Mutating a minibinder against a bacterial YCII-related domain-containing protein

Target sequence: MTDGTYLYVEMWNAKPAWLALNAEQRADFMENKVEPFMQSIVSADCAPHGCCVNDGDSMPRAGYAFLVVWKVSSKEEAKKLANGTAGIGFYEYFDSVNIGGPQIDTDELKVRLRDL

Starting binder: MEAPKARFYRSLRAAGRALREALRRAGGDRDDPEVQRAHRRLVRIMDDFRDFVRLFFGGPDPDDRALLAELEALL

Backbone model:
Amino acid sequence: MTDGTYLYVEMWNAKPAWLALNAEQRADFMENKVEPFMQSIVSADCAPHGCCVNDGDSMPRAGYAFLVVWKVSSKEEAKKLANGTAGIGFYEYFDSVNIGGPQIDTDELKVRLRDL
Amino acid sequence: MEAPKARFYRSLRAAGRALREALRRAGGDRDDPEVQRAHRRLVRIMDDFRDFVRLFFGGPDPDDRALLAELEALL
Repeated sequence: MTDGTYLYVEMWNAKPAWLALNAEQRADFMENKVEPFMQSIVSADCAPHGCCVNDGDSMPRAGYAFLVVWKVSSKEEAKKLANGTAGIGFYEYFDSVNIGGPQIDTDELKVRLRDL
Repeated sequence: MEAPKARFYRSLRAAGRALREALRRAGGDRDDPEVQRAHRRLVRIMDDFRDFVRLFFGGPDPDDRALLAELEALL
């Protein structure tokens, strides 16, 4: 059923610690922590699919302002992504929730829902 | 983002070679399980690459498009 793709979704809000930084401090974190991490992890095994800012018109609305969707080659790659994100100090500044799992088709999704 | 693109190119070319080799081993039988696996892997990496270049570069450049066209011809 699955083709080996693991979907990994990150959603987050800024914490007070991020909001307290000035523009130069925020740029420093992005340039010196986030960008080098992205350079190190992005590949055919860990590929971003898309991102957005929550526009507020979707109901029931998630309480998170930012979203990124990753397609990774395995659960182990998702763990590397999560561990690296933690390692650069991302979660000190952002209140994050993540959801991940092997990609399934709609027939399997229906079965999983039916058999709860 | 030069390093991630170089890694993608290597993965794309390796997946293309894997499909060519699978086809050779299967005598051109596209229903062969090894061919099907290699085909799905190549398609997946191509789709991921399209997403990557869209997100980080605003779309594929001429070299990206040439590589994708070459690989599309293999599918």

All structures and binding effects here are model predictions, and experiments might show something different.

What do F8W and L55P together do to affinity for the target?

Result: They sharply lower predicted affinity, leaving no reliable bound structure. In the starting design, our baseline, binder Phe8 in helix 1 rests against target Ser43 and Ala44, and Leu55 in helix 2 covers the target strand from Pro48 to Gly50. Tryptophan may crowd its site and proline may disrupt the helix, but their effects cannot be separated.

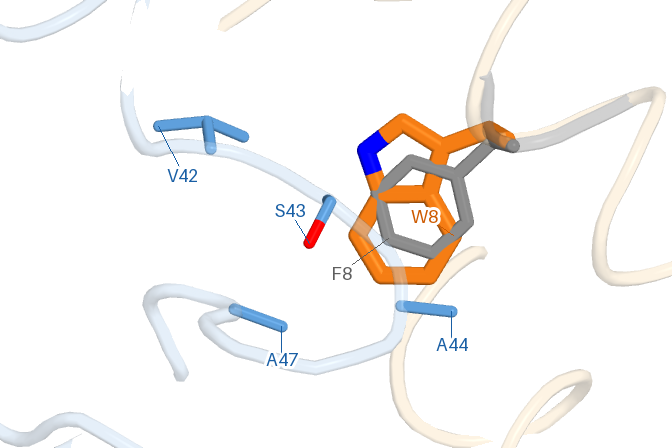
F8W overlaid on the earlier pose near target Val42, Ser43, Ala44 and Ala47, with the old side chain gray, the new one orange and target residues blue. Only one of the repeated predictions is pictured each time, with dashes for its possible hydrogen bonds; some don't hold up in repeat predictions, and the text doesn't count them.

Should F8L with R54S be considered a gain-of-binding variant?

Result: No, it is predicted to lose heavily, and the model cannot place it with confidence. Leucine removes the ring at binder position 8, while serine replaces the helix 2 arginine that hydrogen-bonds to the backbone of target His49. Either could matter.

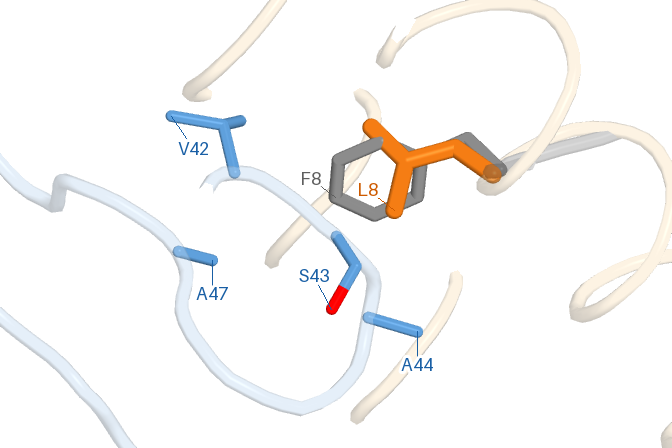
F8L overlaid on the earlier pose beside target Val42, Ser43, Ala44 and Ala47.

Would combining F8W and D51S give a better binder?

Result: No, a far worse one is predicted, again without a trustworthy pose. Besides enlarging Phe8, this variant replaces binder Asp51 in helix 2, which touches and hydrogen-bonds to target His49. Serine is shorter and uncharged, though the tryptophan could equally be responsible.

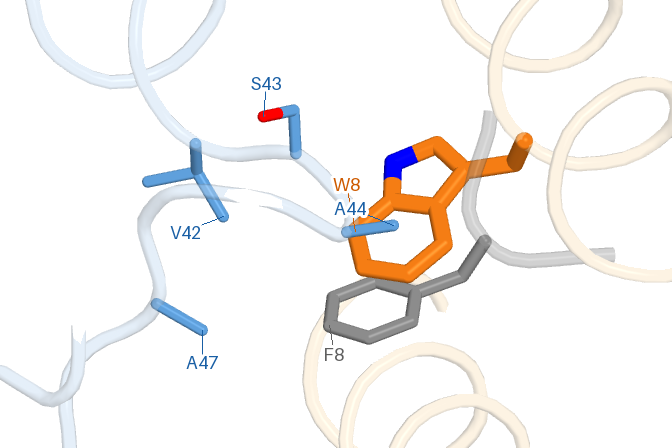
F8W near target Val42, Ser43, Ala44 and Ala47.

What is the likely effect of D48S with F56Y?

Result: A gain in binding is predicted. Both sit in helix 2. Binder Asp48 touches target Ala47 and forms a salt bridge with Lys71, whereas serine only grazes Ala47. Tyr56 keeps the phenylalanine's contact with target Pro48 but loses Met38. These losses do not explain the gain. The pair becomes the baseline.

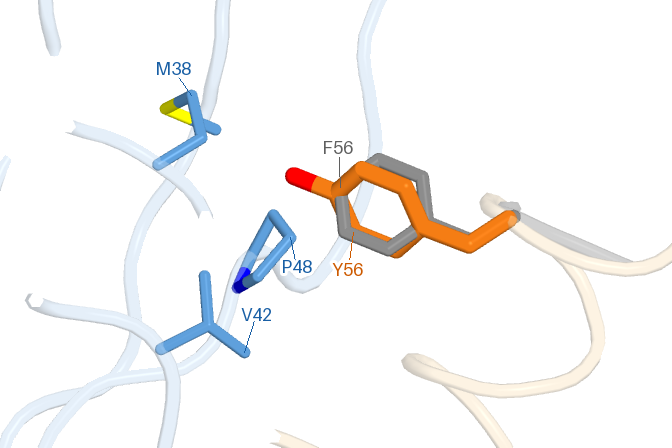
F56Y with target Met38, Val42 and Pro48.

Does R40Y reduce binding to the target?

Result: Yes, predicted binding falls. Binder Arg40 in helix 2 only brushes target Asp3, and tyrosine makes no lasting contact. A positive charge near that acidic loop residue may help even without close packing.

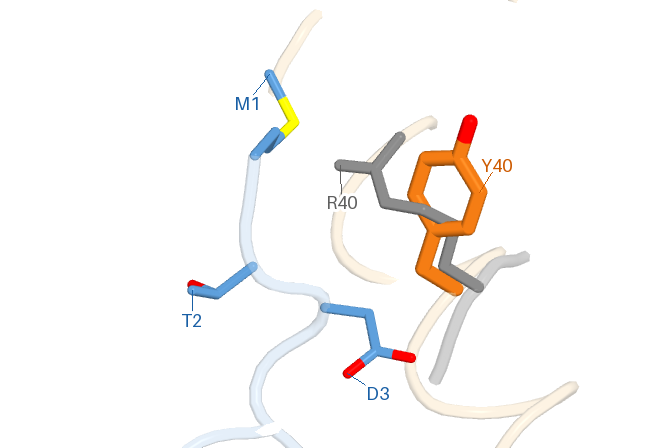
R40Y near target Met1, Thr2 and Asp3.

What do M1K and L55M do to affinity?

Result: They leave predicted affinity about the same. The binder's terminal Met1 grazes target Pro36, while lysine finds no stable partner. Met55 keeps the leucine's contacts with target Pro48 and Gly50 and exchanges His49 for Cys51, suggesting that another flexible hydrophobic residue fits here. The baseline stays.

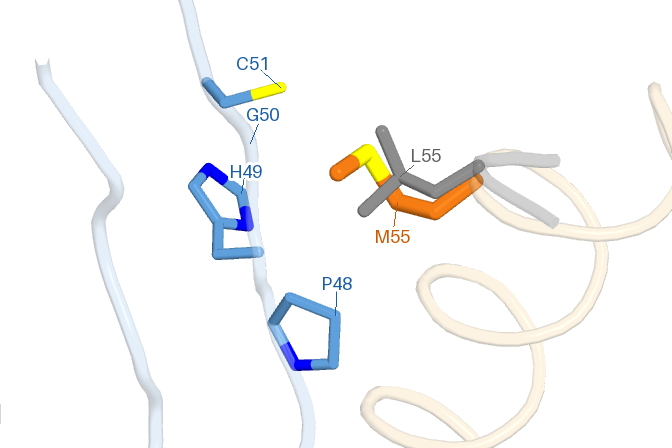
L55M with target Pro48, His49, Gly50 and Cys51.

Should R7F with F8K count as a gain-of-binding variant?

Result: No, the predicted loss is large, and no dependable pose emerges. Binder Arg7 in helix 1 hydrogen-bonds to the backbone of target Gln39 and Val42, which a phenylalanine side chain cannot do. Lysine also puts a charge where Phe8 meets Ser43 and Ala44. Both changes plausibly hurt.

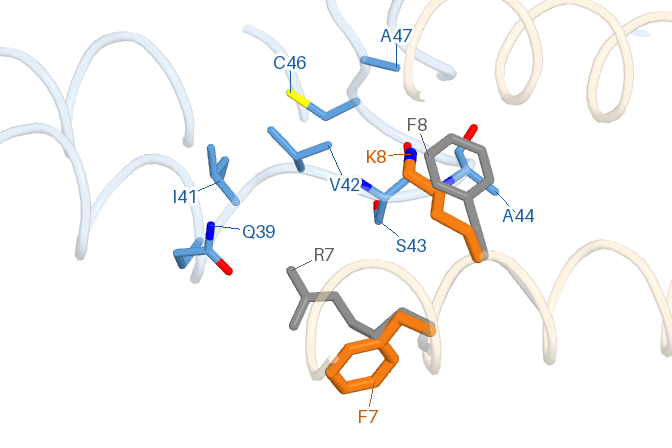
R7F and F8K overlaid on the earlier pose with target Gln39, Ile41, Val42, Ser43, Ala44, Cys46 and Ala47.

Would ordering D51E give a better binder than the baseline?

Result: No, a much worse one is predicted. Binder Glu51 retains the hydrogen bond and packing with target His49 and even adds a salt bridge to Lys71, so the contacts do not account for the drop. The longer side chain may fit with more strain.

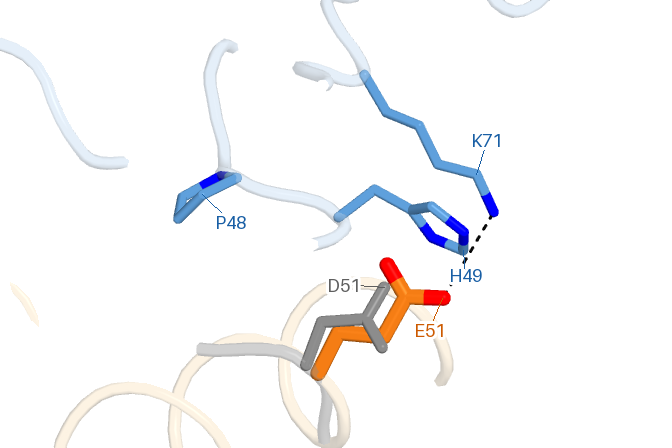
D51E with target Pro48, His49 and Lys71.

What is the likely effect of E2R?

Result: Binding is predicted to strengthen. Binder Glu2, at the start of helix 1, just reaches target Gln39, and arginine has no persistent contact. Neighboring Met1, however, now lies against target Met38. The benefit may be indirect, through a repositioned terminus or the reversed charge. E2R joins the baseline.

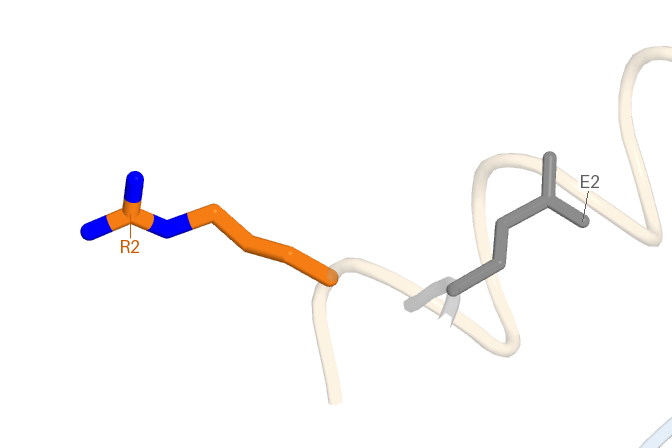
E2R with the old binder overlaid on the new pose and no target residue near enough to draw.

Does D51N reduce binding?

Result: Yes, the predicted reduction is large. In the current baseline, binder Asp51 forms a salt bridge with target Lys71 as well as engaging His49. Asparagine keeps the His49 hydrogen bond but loses the packing and the salt bridge, and binder Asp47 pairs with Lys71 instead. Since the size hardly changes, the charge appears important.

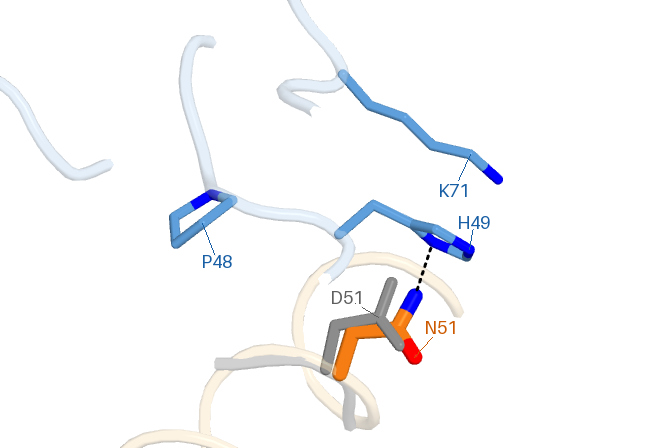
D51N with target Pro48, His49 and Lys71.

What do R44Q and D51E together do to affinity?

Result: They greatly lower predicted affinity. Binder Arg44 in helix 2 hydrogen-bonds to the backbone of target Ala44, while glutamine merely skims Asp3 and Thr5. Glu51 keeps the aspartate's contacts. Elsewhere, binder Arg41 gains a salt bridge to target Asp45, and Leu55 loses His49. D51E alone is already very costly, so the share of R44Q is unclear.

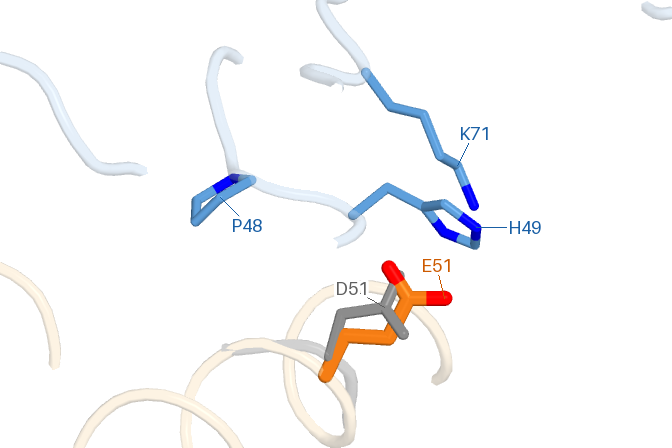
D51E beside target Pro48, His49 and Lys71.

Should I45F with S48N be considered a gain-of-binding variant?

Result: Yes, it is predicted to gain binding. In helix 2, binder Phe45 extends the isoleucine's contact with target Ala44 to Asp45. Asn48 sits against target Ala47 and Lys71, which serine only grazes, and hydrogen-bonds to the Ala44 backbone. Binder Arg44 gives up its own bond there and meets target Gly4. Fuller coverage of the Ala44 loop may explain the gain, though neither mutation is tested alone. Both enter the baseline.

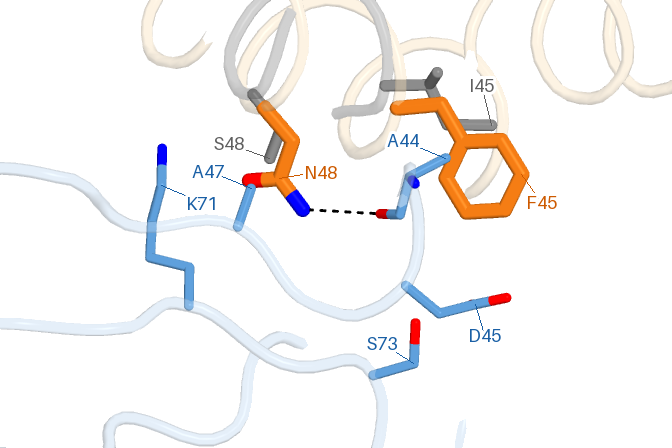
S48N and I45F with target Ala44, Asp45, Ala47, Lys71 and Ser73.

Would adding A3R give a better binder?

Result: No, a roughly equivalent one is predicted. Binder Ala3 in helix 1 hardly reaches target Gln39, and arginine hydrogen-bonds to it. Such a bond may gain little over bonding to water. The mutation is not kept.

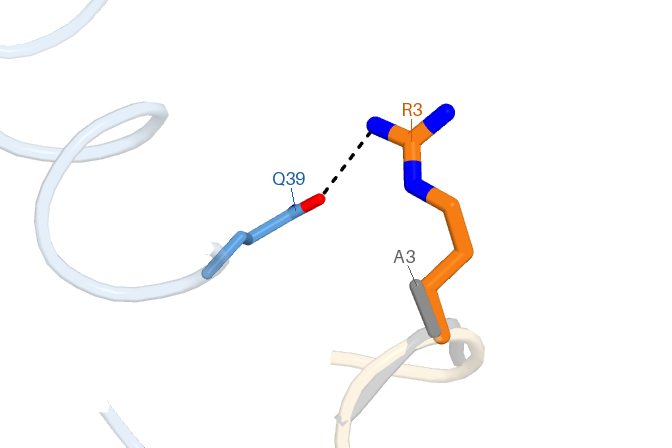
A3R beside target Gln39.

What is the likely effect of R44L with D51L?

Result: A large loss in binding is expected. Binder Arg44 now lies along target Asp3 to Thr5 and hydrogen-bonds to the Asp3 backbone, whereas leucine touches Thr5, Lys71 and Ser73. Leu51 contacts target Ala47 to His49 but forms neither the hydrogen bond nor the salt bridge. The binder shifts, gaining some helix 2 contacts while Met1 loses target Met38, and Pro4 and Arg7 lose Gln39. Hydrophobic contact seems a poor replacement for these polar links.

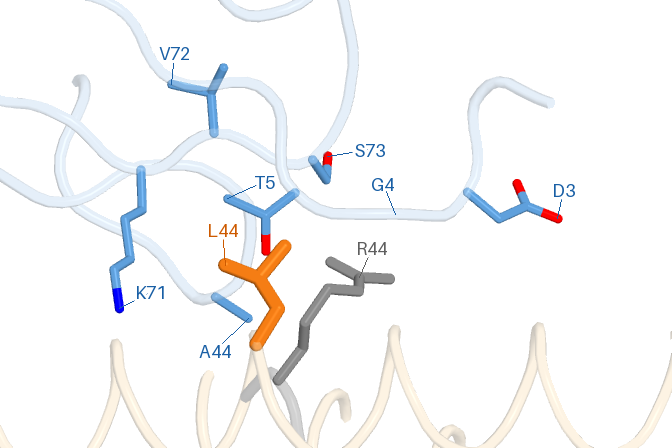
R44L with target Asp3, Gly4, Thr5, Ala44, Lys71, Val72 and Ser73.

Does R7Q with N48F reduce binding?

Result: Yes, predicted binding drops steeply. Binder Gln7 makes no steady contact, forfeiting the arginine's bonds to the backbone of target Gln39 and Val42. Phe48 reaches target Thr5, Asp45, Lys71 and Val72 but cannot keep the asparagine's bond to Ala44. Losing backbone hydrogen bonds on both helices probably outweighs the new packing.

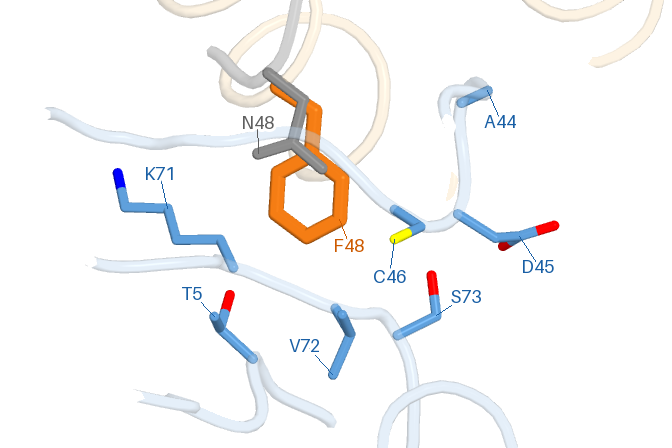
N48F with target Thr5, Ala44, Asp45, Cys46, Lys71, Val72 and Ser73.

What does D51W do to affinity?

Result: It lowers predicted affinity severely. Binder Trp51 still touches target His49, but the hydrogen bond and the Lys71 salt bridge disappear. Binder Asp47 takes over Lys71, Asn48 loses it, and Arg54 loses its bond to the His49 backbone. The bulky ring appears to disturb its neighbors too.

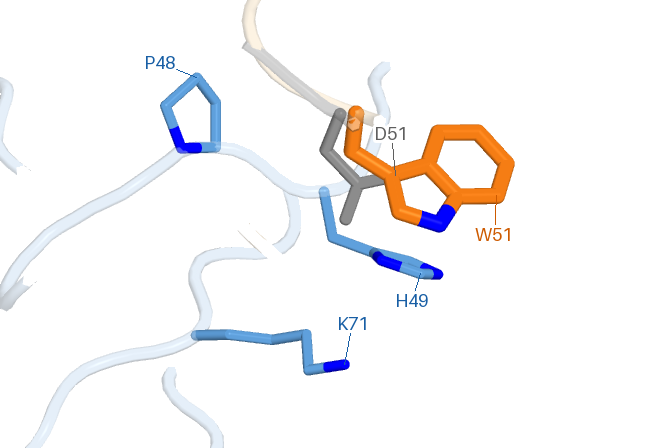
D51W with target Pro48, His49 and Lys71.

The best design carries E2R, I45F, D48N (by way of serine) and F56Y. It has a confidently modelled interface and is predicted to bind far better than the start.

Final binder: MRAPKARFYRSLRAAGRALREALRRAGGDRDDPEVQRAHRRLVRFMDNFRDFVRLYFGGPDPDDRALLAELEALL

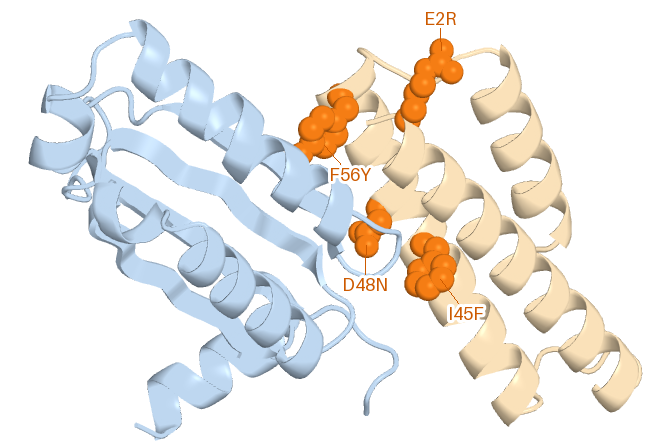
The final complex, with the target pale blue, the binder pale orange and side chains that differ from the start as orange spheres.

The predictions favor a binder that covers the target from Met38 to Gly50 and reaches Lys71 and the loop at Asp3. The clearest preference is aspartate at binder position 51, facing target His49 and Lys71: longer, neutral and bulky replacements all fare much worse. Arg7, Arg44, Asn48 and Arg54 supply hydrogen bonds to the target backbone, and Arg40 ends up in a salt bridge with target Asp3. Arginine is also favored over glutamate at position 2, without steady contact.

For packing, the predictions favor Phe8 and Phe45 around target Ala44, leucine or perhaps methionine at 55, and Tyr56 against target Pro48. Binder Pro4 and Phe52, never varied, cover target Val42. The results argue against replacing Asp51 or Arg40 and, less firmly because they change only in pairs, against altering Phe8, removing the backbone-bonding side chains or putting proline in helix 2. An added contact alone is no guarantee of better predicted binding.